The target is the ATP-dependent Clp protease adapter protein ClpS from Aphanothecaceae.

Target sequence: MTTEVIEKRSTSSATVRKPAPRYRVLLHNDDFNSMEYVVQTLMQTVAGMTQPQAVDIMMEAHTNGTALVITCALEHAEFYCETLKNHGLTSSIEPDE

Starting minibinder sequence: GEESPSSFEELLRRIRRLIRRFRRELPRYRRFGRSEELPEIVREIMRLIRRAIIIGFEEGSEDLQEALRLYREFRRLVEEAGFEEEEEHQ

A model of the two together, with the target as the first chain:
Amino acid sequence: MTTEVIEKRSTSSATVRKPAPRYRVLLHNDDFNSMEYVVQTLMQTVAGMTQPQAVDIMMEAHTNGTALVITCALEHAEFYCETLKNHGLTSSIEPDE
Amino acid sequence: GEESPSSFEELLRRIRRLIRRFRRELPRYRRFGRSEELPEIVREIMRLIRRAIIIGFEEGSEDLQEALRLYREFRRLVEEAGFEEEEEHQ
């Protein structure tokens, strides 16, 4: 199957017309980390996150299996996801549709 | 409407009272099917527990541990009883 036969028309001069793609950073429930640790790690990792926000995310992940941490540009989403994983939490990213 | 107890101990007493009510109502709910009251009780307990956890982070580790213990115990009770929170879904 040929995947690159779609013609490209890269003649646009307006470089700011399309917003950057956004990604959702997710936290998944796990049974290994204490709830205090989850809250503290979220606050240390995500700039501007308040304690009530971190508590909400922790509780949502615990009750529903998965919680949205933040929606942001790909580079930041990758940083947050990797940082959360480096602290022992379970995290992933997905496109924000 | 949100209710804010005047102290942490009053908040915990209210949570414990609601958990006792949940325990008493649960066998009847399972026997007779649905109840509008049980989902409401669960939502109120969770609202108050959320507030207690937030306060616990502000006040210190002892208060936090009490709030988290209540949260863990209540979630375990809900799971073991087979009761799941209702969510509006199309």

All structures and outcomes here were predicted rather than measured, and real binding may differ.

## Round 1

The binder first received Ile53→Val/Arg75→Gln/Glu87→His. Ile53, on helix 2, had rested against target Val55 and Met59. On helix 3, Arg75 had touched target His62 and Thr63, while Glu87 had no lasting contact.

Predicted binding was greatly reduced, so the start remained the working design. Val53 kept the same partners and Gln75 hydrogen-bonded to His62 and Thr63, but binder Arg50 lost its packing against target Asp56. Poorer packing may have outweighed the new hydrogen bonds.

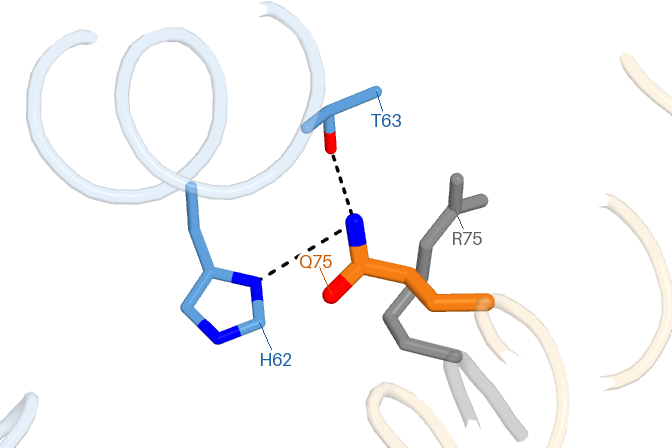
Arg75→Gln beside His62 and Thr63, with the old side chain gray, the new one orange and target residues blue. The close-ups each come from a single predicted structure, whose polar contacts are dashed; the text counts only contacts that most of the models share.

## Round 2

Next came Ile54→Gly/Phe57→Asp/Leu64→Tyr. On helix 2, Ile54 had touched target Pro52 and Val55 and made a backbone hydrogen bond with Gln51, while Phe57 had spanned target Glu36, Val39, Gln51 and Val55. Leu64, on helix 3, had met Glu36.

The variant ranked far lower and could not be placed reliably. Glycine removes a side chain and aspartate brings charge near the target's valines, so both probably cost nonpolar contact.

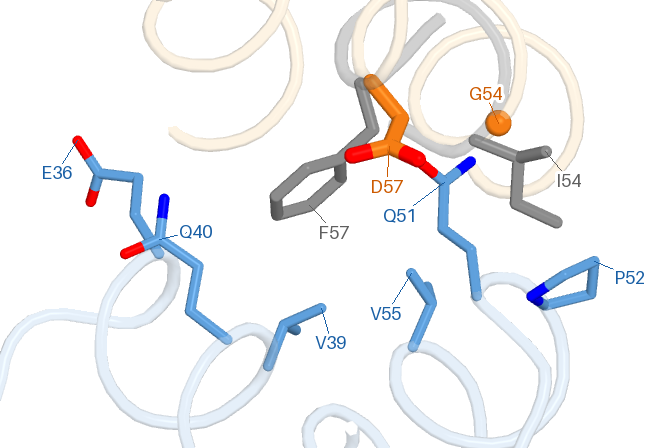
Phe57→Asp and Ile54→Gly, overlaid on the earlier pose, near target Glu36, Val39, Gln51, Pro52 and Val55.

## Round 3

Arg50→Asn/Phe57→Tyr altered the same ring and a helix 2 arginine that had formed a salt bridge with target Asp56 and touched Met59.

A large predicted loss followed, with no dependable binding geometry. Neutral asparagine cannot form that bridge, and tyrosine's hydroxyl may be awkward to bury; either could have been responsible.

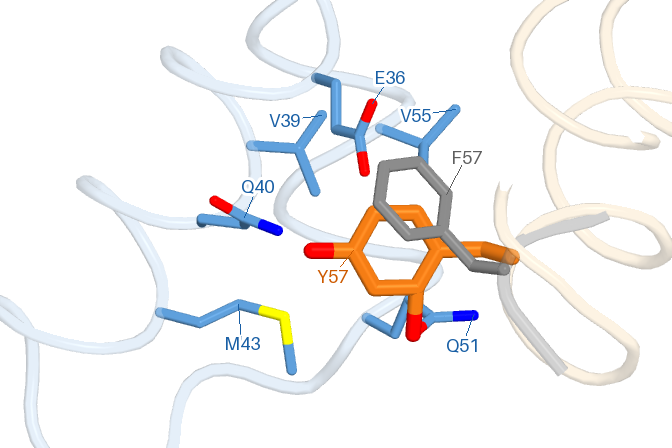
Phe57→Tyr near target Glu36, Val39, Gln51 and Val55.

## Round 4

In Glu40→Arg/Ile54→Leu/Arg75→Val, Glu40 on helix 2 had lacked a regular target partner. Ile54 had engaged target Gln51, Pro52 and Val55, and Arg75 had met target His62 and Thr63.

Predicted binding improved, and this became the working design. Leu54 still touched Pro52 and Val55 but lacked the bond to Gln51, Val75 touched only His62, and binder Tyr71 lost its hydrogen bond to His62. These contacts do not explain the gain. Leucine favors helices more than isoleucine does, which may have helped, but no mutation was tested alone.

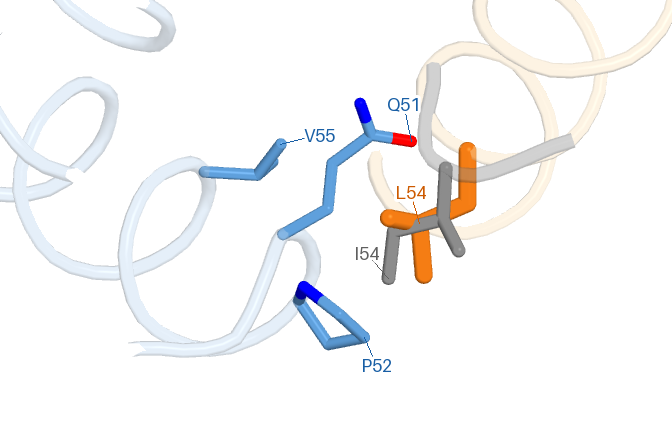
Ile54→Leu beside target Gln51, Pro52 and Val55.

## Round 5

Phe57→His/Leu68→Ile replaced the ring over target Val39 and Val55 and a helix 3 leucine lying against target Met35.

By the model, this variant was much less likely to bind, and its placement was uncertain. Polar histidine may suit the valines poorly, and isoleucine, branched near the backbone, may pack differently from leucine.

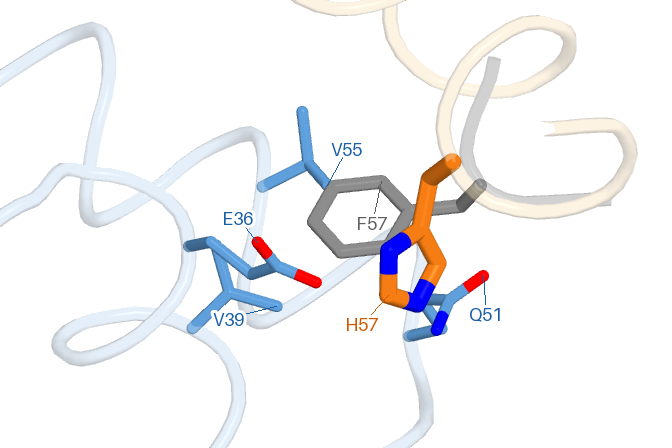
Phe57→His, overlaid on the earlier pose, near target Glu36, Val39, Gln51 and Val55.

## Round 6

The mutations were Ile49→Phe/Phe57→Val/Val75→Ile. Ile49 on helix 2 had only grazed target Met59, Phe57 had covered the target's valines, and Val75 had met target His62.

Together they were predicted to diminish binding sharply, and no clear complex emerged. Valine may have been too short to replace the ring, though added bulk at the other positions could also have interfered.

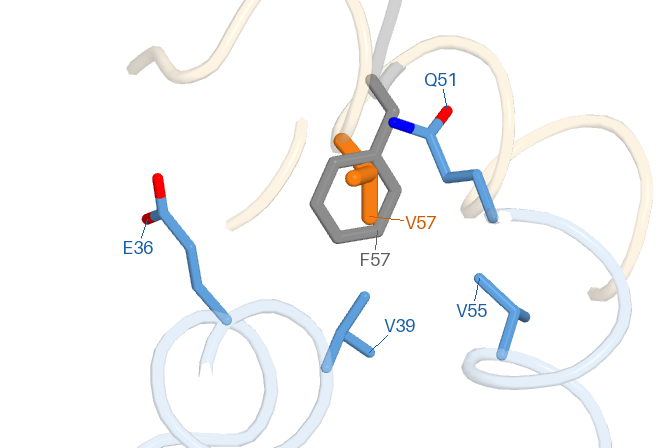
Phe57→Val near target Glu36, Val39, Gln51 and Val55.

## Round 7

Ile41→Ala/Phe57→Leu changed a helix 2 residue without persistent target contact, along with the ring spanning target Glu36, Val39, Gln51 and Val55.

The pair ranked far lower. Leu57 reached only Gln51, which binder Leu54 now touched too. Reduced coverage may have contributed, but shortening Ile41 could also have loosened the binder's own fold.

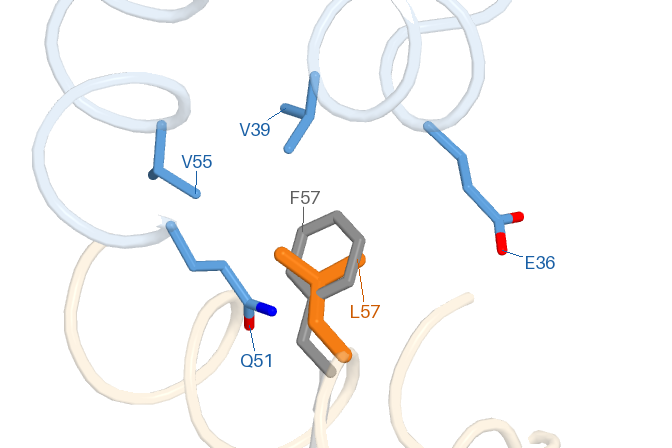
Phe57→Leu near target Glu36, Val39, Gln51 and Val55.

## Round 8

Tyr71→Leu/Arg72→Thr changed neighbors on helix 3. Tyr71 had lain against target Met35, Met59 and His62, hydrogen-bonding to Thr63 and the Met59 backbone. Arg72 had touched Met35.

Predicted binding was essentially unchanged, and the working design stayed. Leu71 contacted target Met58, Met59 and His62, while Thr72 merely brushed Met35 and His62. Nonpolar packing apparently could stand in for tyrosine's ring and hydrogen bonds.

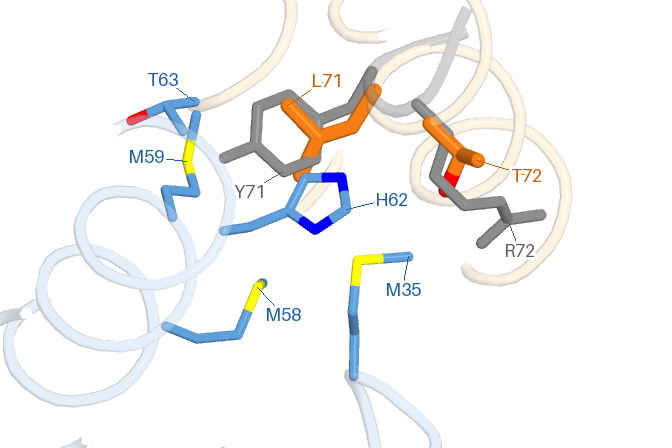
Tyr71→Leu and Arg72→Thr near target Met35, Met58, Met59, His62 and Thr63.

## Round 9

Leu54→Arg/Leu64→Val/Leu68→Tyr replaced three leucines: the first against target Pro52 and Val55, the second against Glu36 and the third against Met35.

The predicted loss was large, and the model found no trustworthy arrangement. Arginine's charge was plausibly a poor match for proline and valine, although the helix 3 mutations may have shared the blame.

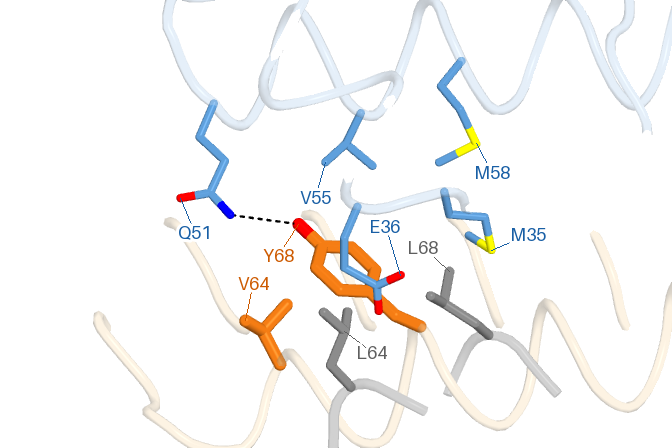
Leu68→Tyr and Leu64→Val near target Met35, Glu36, Gln51, Val55 and Met58.

## Round 10

Before Ile53→Phe/Gln65→Ile, Ile53 had sat against target Val55 and Met59, and Gln65 on helix 3 had lightly touched target Glu36.

Predicted binding fell steeply, leaving the new contacts unresolved. A rigid ring may have been too bulky for the space that isoleucine filled.

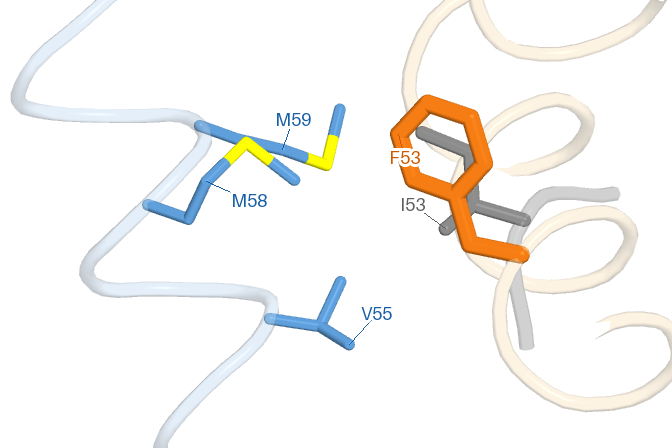
Ile53→Phe beside target Val55, Met58 and Met59.

## Round 11

Leu38→Ala/Tyr71→Phe shortened a helix 2 residue with no stable target contact and removed the hydroxyl from Tyr71, which had hydrogen-bonded to target Met59 and Thr63.

The variant ranked higher and became the working design. Phe71 retained the packing against target Met35, Met59 and His62 without those bonds. A buried hydroxyl must give up water, and its bonds here may not have repaid that cost. A contribution from Ala38 could not be excluded.

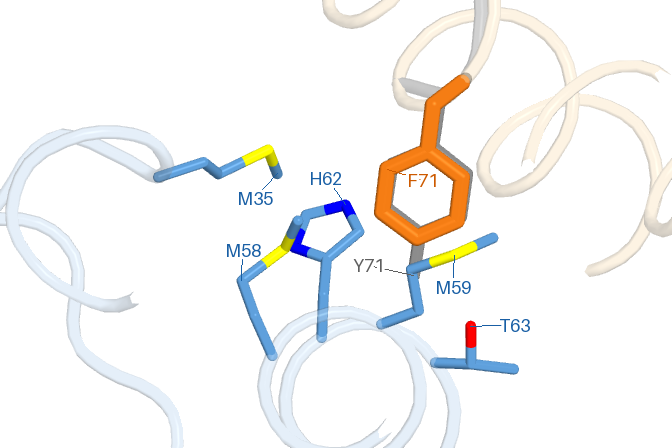
Tyr71→Phe near target Met35, Met58, Met59, His62 and Thr63.

## Round 12

Glu9→Arg/Phe57→Leu/Leu68→Phe followed. Glu9 on helix 1 had no consistent target partner, Phe57 had covered the patch around target Val39, and Leu68 had touched target Met35.

This ranked about level and was not carried forward. Leu57 again reached only target Gln51, but Phe68 contacted both Met35 and Glu36. The new ring may have compensated for the lost one, although, unlike round 7, this variant also kept Ile41 and carried the round 11 mutations.

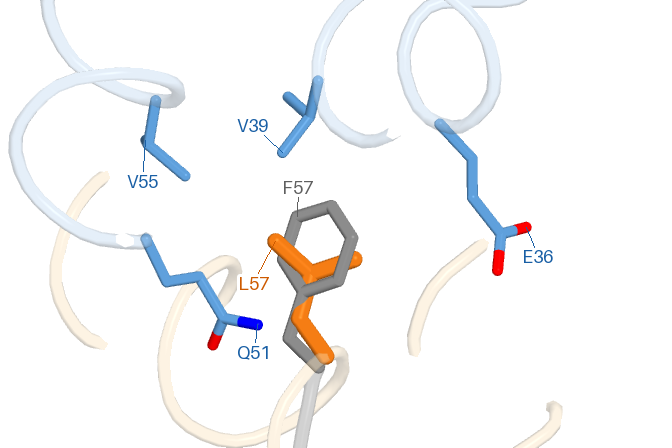
Phe57→Leu beside target Glu36, Val39, Gln51 and Val55.

## Round 13

Ile49→Trp/Leu54→Ala/Phe57→Met reshaped helix 2, where Ile49 had skimmed target Met59, and Leu54 and Phe57 had shared target Val55.

Binding became far less likely in the model, which settled on no reliable orientation. Alanine and flexible methionine may have covered this surface poorly, or tryptophan may have crowded it.

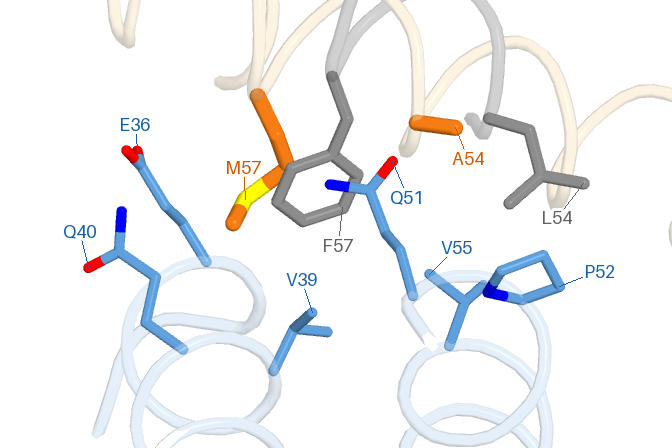
Phe57→Met and Leu54→Ala near target Glu36, Val39, Gln51, Pro52 and Val55.

## Round 14

Leu54→Phe/Phe71→Arg exchanged the leucine facing target Pro52 and Val55 and the ring facing target Met35, Met59 and His62.

Predicted binding was strongly reduced, with no convincing docked structure. Burying charge among methionines was probably costly, and Phe54 may also have been oversized.

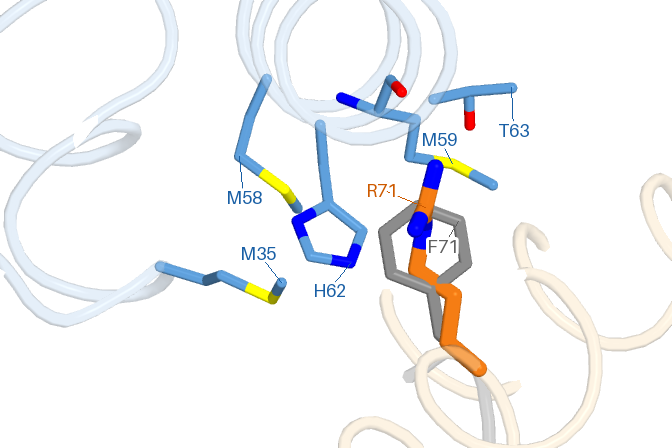
Phe71→Arg, overlaid on the earlier pose, near target Met35, Met59 and His62.

## Round 15

In Met46→Leu/Leu68→Phe/Glu86→Ile, Met46 on helix 2 had just reached target Met59 and Thr63, and Leu68 had met target Met35. Glu86 on helix 3 had no sustained contact.

There was no clear predicted gain or loss, so the working design stood. Leu46 grazed Met59, Phe68 touched target Met35, Glu36 and Met58, and binder Phe71 and Val75 gained contact with Thr63. There seemed to be room for the ring, but more contacts did not mean a higher rank.

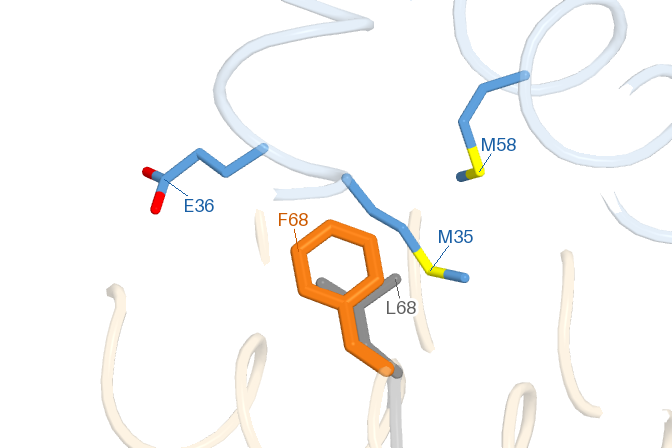
Leu68→Phe beside target Met35, Glu36 and Met58.

## Round 16

Arg50→His/Phe57→Glu/Leu68→Trp changed the salt-bridge partner of target Asp56, the ring over the target's valines and the leucine against target Met35.

The variant ranked much lower, and its position on the target was unclear. Histidine is mostly neutral, glutamate could repel target Glu36, and tryptophan is very large, so any of them might have hurt.

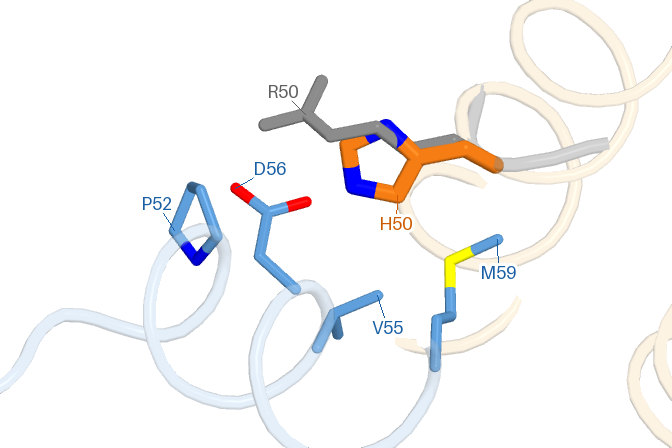
Arg50→His, overlaid on the earlier pose, near target Pro52, Val55, Asp56 and Met59.

## The resulting design

The best design came from round 11. It carried Leu38→Ala/Glu40→Arg/Ile54→Leu/Tyr71→Phe/Arg75→Val, ranked higher than the start and had a confidently predicted interface.

Final sequence: GEESPSSFEELLRRIRRLIRRFRRELPRYRRFGRSEEAPRIVREIMRLIRRAILIGFEEGSEDLQEALRLFREFVRLVEEAGFEEEEEHQ

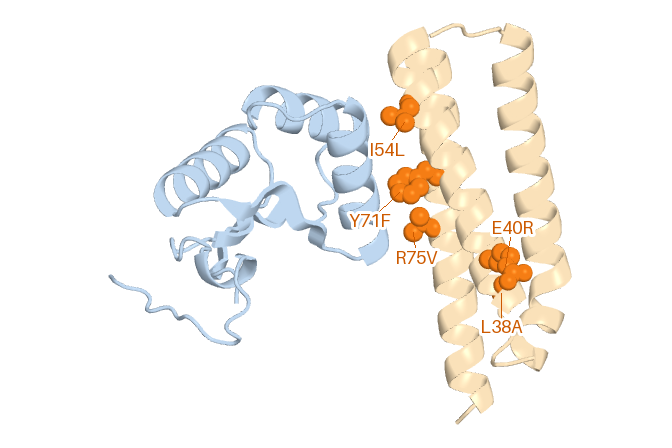
The final complex, with the target pale blue, the binder pale orange and side chains that differ from the start as orange spheres.

The predictions favor a largely nonpolar face on binder helices 2 and 3. On helix 2, that means medium-sized Ile53 and Leu54 over target Pro52, Val55 and Met59, Phe57 across target Val39 and Val55, and positively charged Arg50 opposite target Asp56. On helix 3, they favor Phe71 against target Met35, Met59 and His62, Leu64 against Glu36, and leucine or phenylalanine at binder position 68 against Met35. Binder Arg72 and Val75 complete the face.

The predictions argue against charge at binder positions 54, 57 and 71, very small residues at 54, rings at 49, 53 or 54, and loss of the salt bridge. Phe57 is best kept, since replacing it accompanied a large predicted loss in every variant but the one combining Leu57 with Phe68. Because mutations always came in groups, each of these preferences remains an inference.